# A minibinder for RecX, swap by swap

Let's begin with a leucine. It sits on a loop of our target, the regulatory protein RecX from Spirochaeta isovalerica, and both long helices of our 71-residue minibinder lean against it. Nothing here rests on measured binding; every structure and every effect is predicted.

Here is the target: MREESSSSQNVKLYIASITERGSSGEGFTVRLSDGSSFFVSSTFFERHGFAEGMVLEENEMDILEEEEQRVLALRKAGDLLSRAEQSSGGLFLKLKKKGFSDAVCRQAVDRVVELGLLDDERFATFWLESRLRQHPEGRNILYQGLLARGVAAESAKEALSRVVKEDVMLQAVLKAGSKLSRRYGSDEGKLRRALLRRGFSQGEIRYFFEHN

And here is the starting binder: MRRRRERLEREQEAAEAELRRAIKRVRELYKRAGRGGERELLRMERFLIRLLMKVIFGNRAAIRAVLRAAR

The predicted pose of the binder on its target:
Amino acid sequence: MREESSSSQNVKLYIASITERGSSGEGFTVRLSDGSSFFVSSTFFERHGFAEGMVLEENEMDILEEEEQRVLALRKAGDLLSRAEQSSGGLFLKLKKKGFSDAVCRQAVDRVVELGLLDDERFATFWLESRLRQHPEGRNILYQGLLARGVAAESAKEALSRVVKEDVMLQAVLKAGSKLSRRYGSDEGKLRRALLRRGFSQGEIRYFFEHN
Amino acid sequence: MRRRRERLEREQEAAEAELRRAIKRVRELYKRAGRGGERELLRMERFLIRLLMKVIFGNRAAIRAVLRAAR
Repeated sequence: MREESSSSQNVKLYIASITERGSSGEGFTVRLSDGSSFFVSSTFFERHGFAEGMVLEENEMDILEEEEQRVLALRKAGDLLSRAEQSSGGLFLKLKKKGFSDAVCRQAVDRVVELGLLDDERFATFWLESRLRQHPEGRNILYQGLLARGVAAESAKEALSRVVKEDVMLQAVLKAGSKLSRRYGSDEGKLRRALLRRGFSQGEIRYFFEHN
Repeated sequence: MRRRRERLEREQEAAEAELRRAIKRVRELYKRAGRGGERELLRMERFLIRLLMKVIFGNRAAIRAVLRAAR
């Protein structure tokens, strides 16, 4: 059925066809009498008992639309997570960039957190360890870097507490100071200012000068 | 119809649970991994995540494969 009757104000839509997609039953395309279609997961389809010829109520149309958006957003989230660690804020923004609504993005992020696939503290730990190895910085700058990368504040604080201990910071300032000494030589004033700009504390900077 | 649906739901839930446990175990091993093991553990984790997404959407071949491997 491709055409509406002349009395369409009260006409209900019905399922015109159902097509299984993918060789392994990944989902179904549900085509309606007005030519519109929705892709839904196999699990959703089995639970709702949709069949060809079934007349749909308005809430059933909303449910189909919601399921399609849920599937697309969650599939994209899973794809991103299967390729690299993601922060909650970073994943949210990537989904927004794909055109999903704020609500759909939030639901997808919350779902992958619930599934144990996204963990802001784990993302933060990976980033902190890499950053300290390649570009050592003080605690405050590291914290700001985590927030800029979409890590929730509570998770950033937890990761800093676990990863960025006193001995880690003392090693970081020695490494940063050694690298900066190649640029500034024995100019202690410039070197001290550069270490301050990298977020090291006065005590950490003092430690560097005491041990070099 | 209802019996088939109920069986599929139980199988999906079981497969999902197995994969969540496997991902958790691989992540714990990664925390303890020395040089040389980290890359392979990350590959395994990422494969398990892809498989979990297929299971969540009701992919029957993925569900069966996970349940078969869990025995």

That leucine is the target's L117, met by the binder's I23 and R27 from helix 1 and I49 and L52 from helix 2. Farther along helix 2, M53 and F57 cover a target helix around L74. Charged target residues, including E85 and R122, line the rim. We compare each mutant with the reference, the best design so far, which for now is the starting binder.

## R27M and I49A

The R27M and I49A change is predicted to hurt binding badly. The binder's R27 hydrogen-bonds to the target's backbone at G116 and L117; methionine cannot, and only grazes the target's R122. On helix 2, alanine gives up isoleucine's packing against the target's S82 and hardly reaches L117. Both swaps strip contacts from the same loop, so either could be responsible.

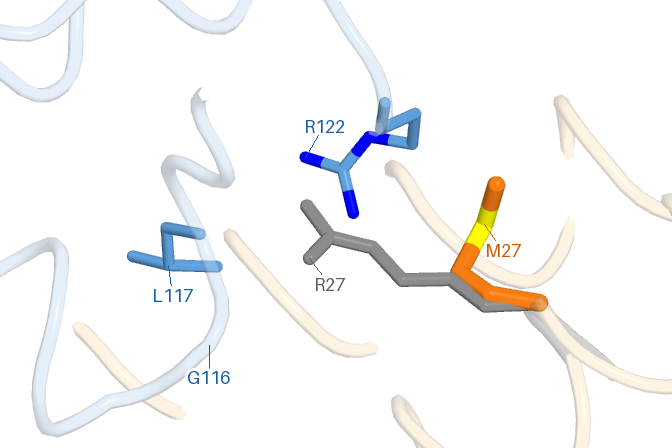
R27M beside target G116, L117 and R122, with the old side chain gray, the new one orange and target residues blue. Throughout, dashed lines are the polar contacts of just the one model drawn; only those that persist from model to model count as bonds in the text.

## R27Y and I56Y

At first look, R27Y with I56Y seems to hurt predicted binding. Y27 rests on the target's R122 and hydrogen-bonds to T125, but abandons the loop backbone. Y56 keeps isoleucine's contact with the target's L115, adds L74, and hydrogen-bonds to R70 and R111, while the binder's E16 loses its salt bridge to R111. New bonds, then, need not make up for old ones.

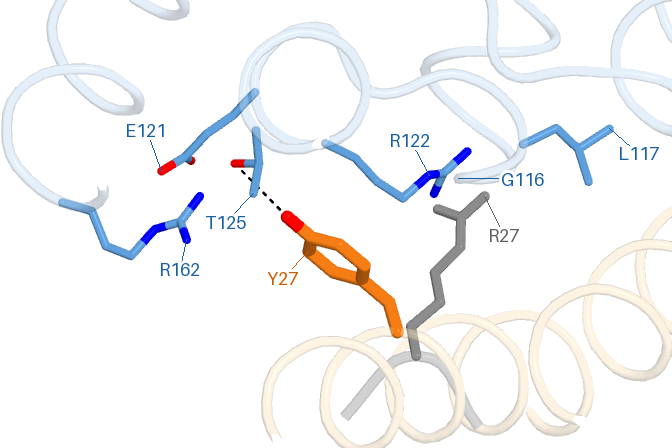
R27Y with target G116, L117, R122 and T125.

## L52Y and F57Q

L52Y and F57Q leave the binder's modelled hold looser than the reference's. Y52 retains leucine's contact with the target's L117 and adds a hydrogen bond to the L115 backbone. But where F57 covers the target's S41, V71, L74 and R75, glutamine packs only against R75. Uncovering that largely nonpolar patch is a plausible cost, although the tyrosine may contribute.

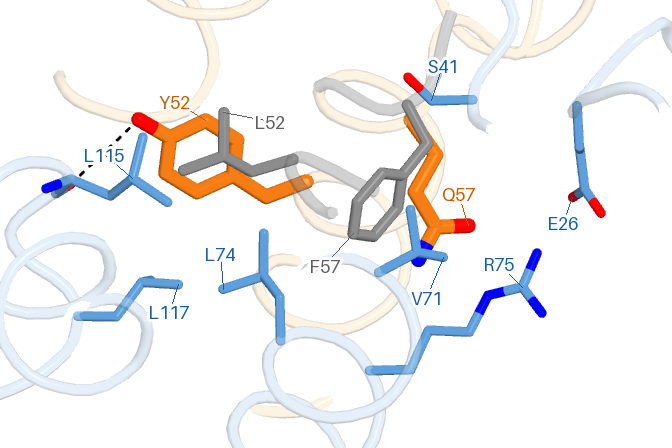
L52Y and F57Q with target V71, L74, R75, L115 and L117.

## E45P and R46E

The E45P and R46E change is predicted to do great harm, and the mutant has no reliable bound arrangement to inspect. In the reference, E45 forms a salt bridge with the target's R122, and R46 lies against the target's S82 and R83. Proline may disrupt helix 2, and glutamate would put more negative charge near the target's E85.

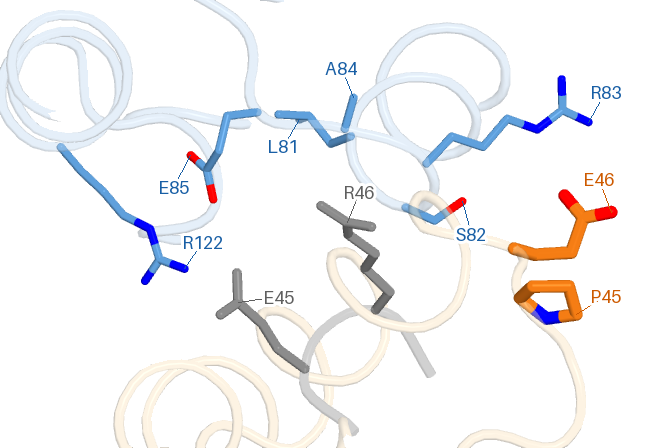
E45P and R46E, laid onto the earlier design's pose, near target S82, R83, E85 and R122.

## E45F and R46Y

Next, E45F with R46Y seems neutral for predicted binding. F45 gives up the salt bridge and just brushes the target's L81. Y46 loses the hydrogen bond to the target's R83 backbone but stays against S82, and the binder's R27 picks up a salt bridge to E85. Apparently neither original charge is indispensable here.

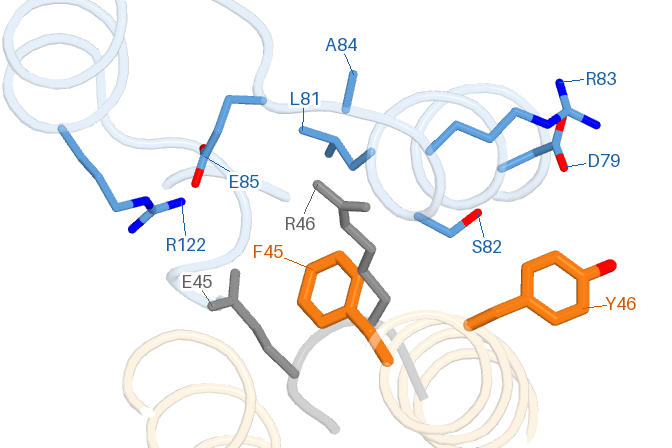
E45F and R46Y with target L81, S82, R83, E85 and R122.

## R27Q and L42Y

R27Q and L42Y leave the predicted hold tighter. Glutamine keeps the hydrogen bond to the target's G116 backbone, which methionine and tyrosine both lack, and rests on R122 without arginine's repelling charge. On helix 2, L42 scarcely reaches the target, whereas Y42 hydrogen-bonds to its E85 backbone. The binder's R46 also shifts its backbone bond from the target's R83 to L81. We cannot divide the credit, and both swaps enter the new reference.

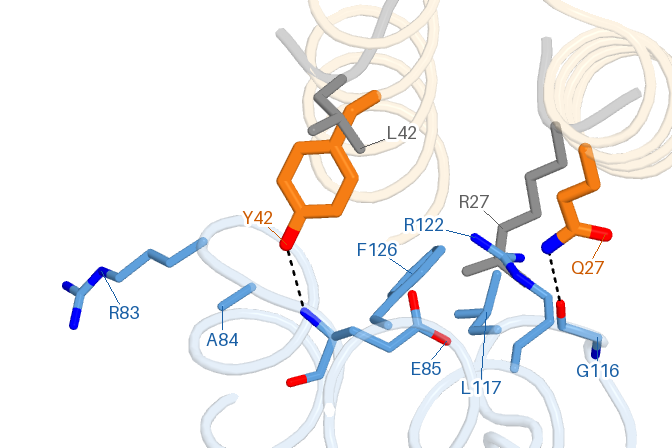
R27Q and L42Y with target E85, G116, L117 and R122.

## L52N and K54R

The L52N and K54R change is expected to weaken binding sharply. R54 makes a salt bridge with the target's E26, which lysine only skims. Asparagine, however, is short and polar, and largely lets go of the target's L117. The binder's I23 also leaves L117, and Y42 loses its hydrogen bond. I would infer that a bridge at the edge cannot pay for a loosened nonpolar center.

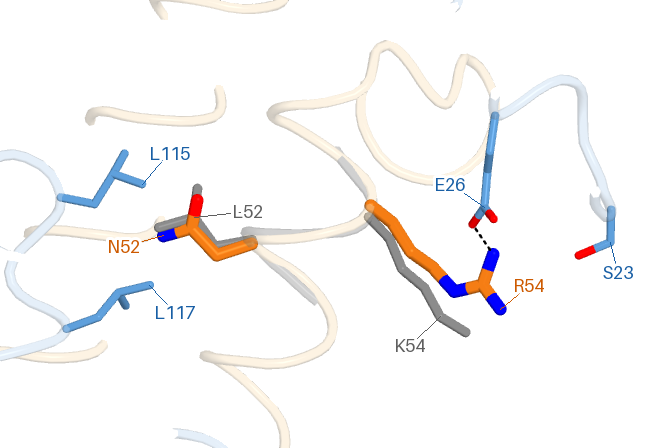
L52N and K54R with target E26, L115 and L117.

## L8R and Y30R

Now L8R with Y30R, which seems to help predicted binding. Position 8 has no lasting target contact before or after. R30 keeps tyrosine's packing on the target's F126 and adds a salt bridge to E85. That bridge is the likeliest source of the gain, even though R30 sits near the target's positive R122 and the binder's E45 loses its bridge to that residue. Both swaps are carried into the reference.

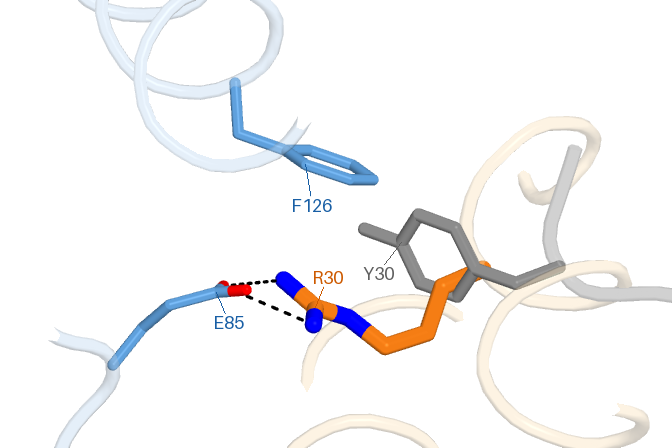
Y30R with target E85 and F126.

## E9A and I49L

E9A and I49L leave the computed hold much looser. E9 only grazes the target's E46, so alanine removes little. L49 meets the same target residues as isoleucine: L81, S82 and L117. Yet the binder's I23 comes off L117, Q27 off R122, and R46 off A84. Perhaps leucine's different branching unsettles its neighbors; its own contacts do not explain so large a loss.

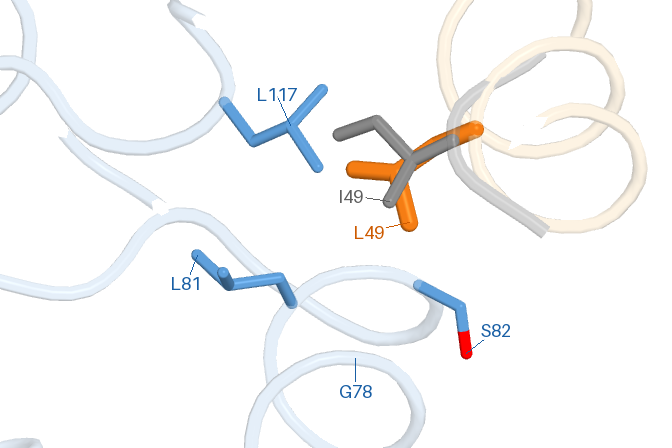
I49L among target G78, L81, S82 and L117.

## R2P and E9R

The R2P and E9R change is predicted to be neutral for binding. Both sit early in helix 1, where position 2 stays clear of the target. R9 turns a glancing contact into a salt bridge with the target's E46. Exposed bridges compete with water, which may be why nothing is gained. The reference stays.

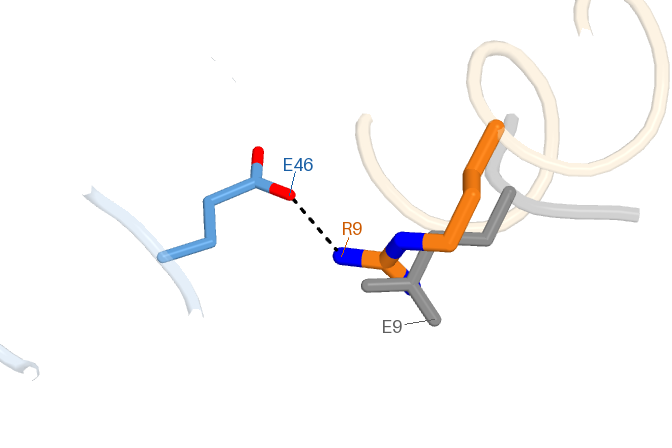
E9R beside target E46.

## E9R and R20L

Pair E9R with R20L, and predicted binding seems unchanged. This time R9 only brushes the target's E46. L20 keeps arginine's packing on the target's L115, giving up the salt bridge and backbone bond to E114 but also the repulsion from R111. Those effects may roughly cancel.

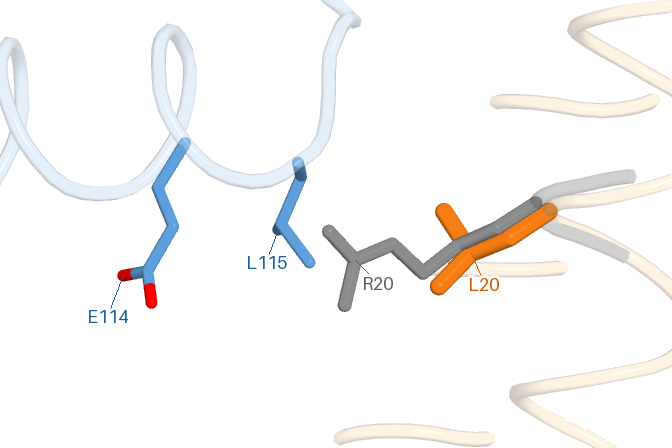
R20L with target E114 and L115.

## K31L and I49F

K31L and I49F leave the modelled hold looser. L31 drops lysine's faint contact with the target's F126. F49 still meets the target's L81 and L117 but loses S82, and the binder's I23, Q27 and R46 shed the same contacts as in the I49L mutant. Smaller, differently branched and larger residues at 49 have all fared worse, suggesting a close fit for isoleucine, though each came with another swap.

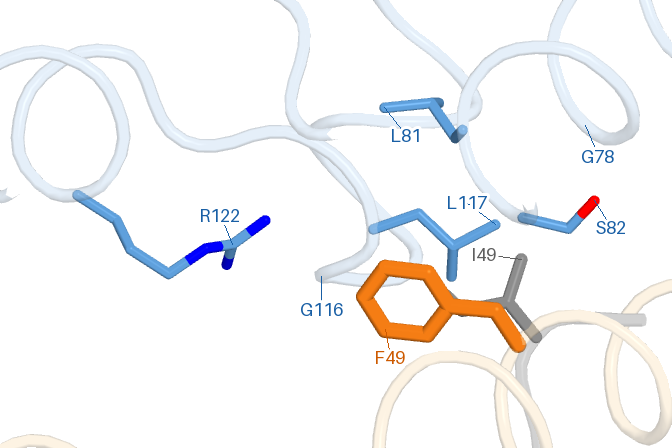
I49F among target L81, S82 and L117.

## R20H and K31S

The R20H and K31S change is predicted to leave binding about level. Histidine loses the bonds to the target's E114 and barely reaches L115, while serine, like lysine, just skims F126. Again, the contacts of the binder's R20 look dispensable.

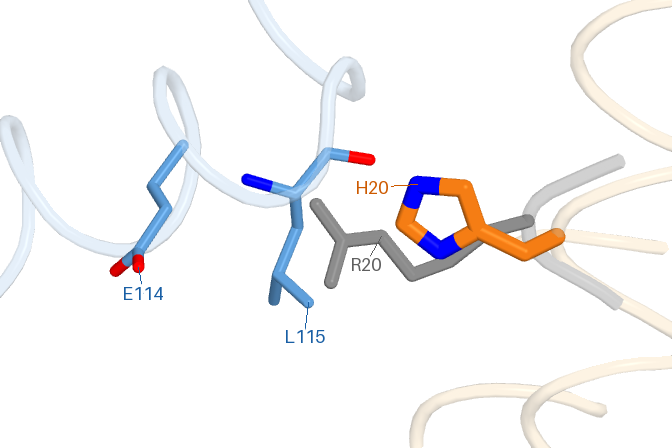
R20H with target E114 and L115.

## I56L and G58E

On to I56L with G58E, which seems neutral in the prediction. L56 sits more lightly than isoleucine on the target's L115. In the loop after helix 2, E58 only brushes the target's G25 and E26, much as glycine does. This end of the helix appears more forgiving than position 49.

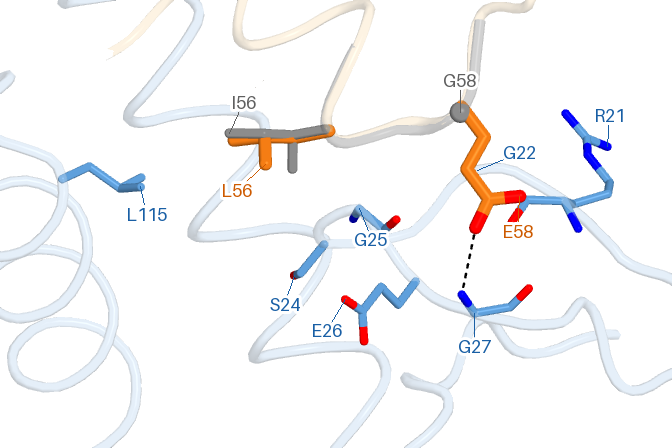
I56L and G58E near target G25, E26 and L115, with the old binder laid onto the new pose.

## E16L and R35N

E16L and R35N leave the predicted hold about as it was. L16, like glutamate, merely grazes the target's L115. At the start of helix 2, N35 replaces a like-charge contact with the target's R133 by a hydrogen bond, and its backbone bonds to E129. That sounds favorable, but the binder's Q27 and R50 lose packing elsewhere, possibly offsetting it.

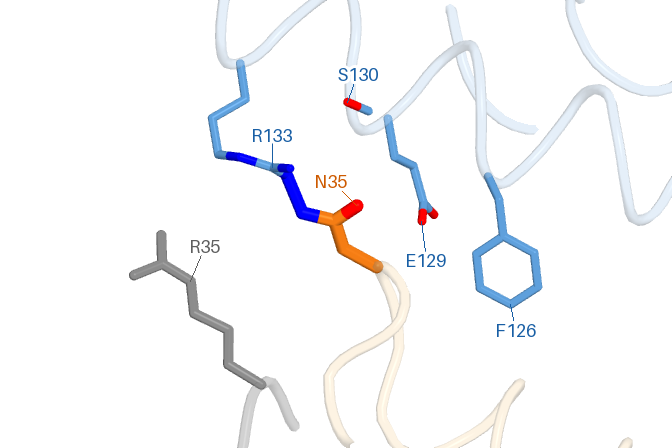
R35N near target E129 and R133, with the old binder laid onto the new pose.

## R46Q and R50Y

The R46Q and R50Y change is predicted to hurt binding severely. Q46 still touches the target's S82, but loses arginine's packing on A84 and its bond to the L81 backbone. Y50 leaves S82 altogether. Since an earlier reference tolerated tyrosine at 46, the trouble may lie at 50, or in weakening both positions together.

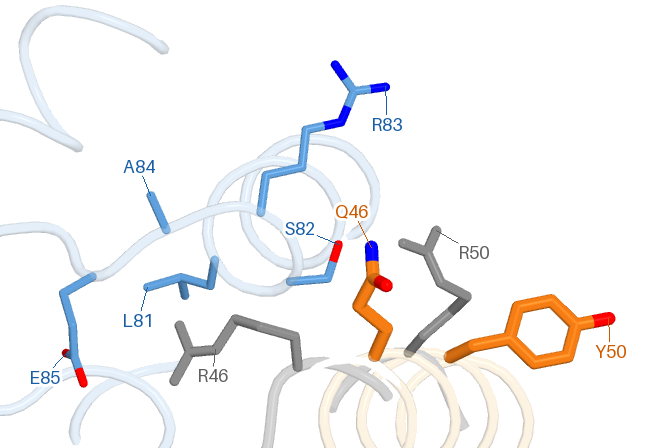
R46Q and R50Y with target L81, S82 and A84.

## K31R and R50K

By contrast, K31R with R50K seems neutral for predicted binding. R31 loses the faint contact with the target's F126, and K50 rests on S82 as arginine does. A long, flexible, positive side chain appears to suffice at 50.

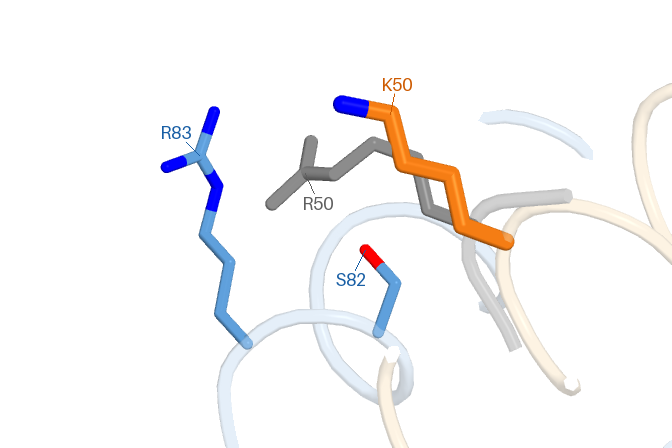
R50K with target S82 and R83.

## E16D and F57H

E16D and F57H leave the computed hold much the same. The shorter D16 loses only marginal contacts with the target's R111 and L115. H57 gives up the target's V71 but still covers L74 and R75. Glutamine at this position loses L74 too, so a flat ring may be what matters.

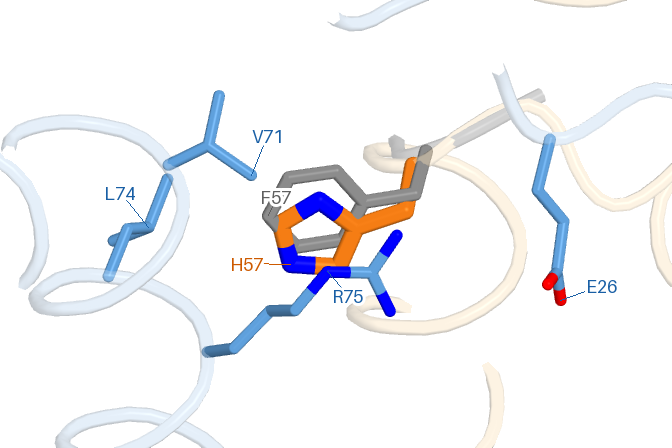
F57H with target V71, L74 and R75.

## What RecX asks of a binder

The best design overall carries L8R, R27Q, Y30R and L42Y. It is predicted to bind better than the start, with a confidently modelled interface.

Here is its sequence: MRRRRERREREQEAAEAELRRAIKRVQELRKRAGRGGERELYRMERFLIRLLMKVIFGNRAAIRAVLRAAR

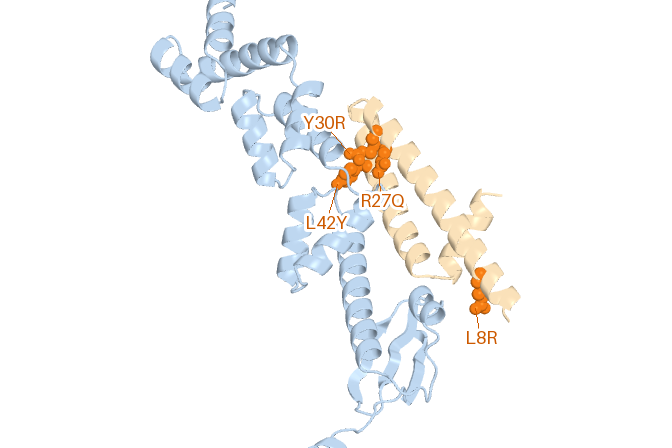
The final complex, with the target pale blue, the binder pale orange and the side chains that differ from the start as orange spheres.

So we return to the target's L117. The predictions favor a snug nonpolar cluster around it, made of the binder's I23, I49 and L52. Next door, the binder's M53 and a ring at 57 cover the target's L74, though M53, like I23, goes untested.

At the rim, they favor a neutral hydrogen-bond donor at 27 for the target's G116 backbone, arginine at 30 for the target's E85 side chain, and tyrosine at 42 for its backbone, remembering that these swaps arrive in pairs. Against the target's S82, they favor keeping arginine at 46 and arginine or lysine at 50.

They argue against reshaping position 49, putting polar groups at 52, proline at 45 together with an acid at 46, and replacing the arginines at 46 and 50 at once. Swaps at outlying positions such as 9, 16, 20 and 31 bring no predicted gain, so the advice is to preserve the fit around the leucine and match the polar groups immediately beside it.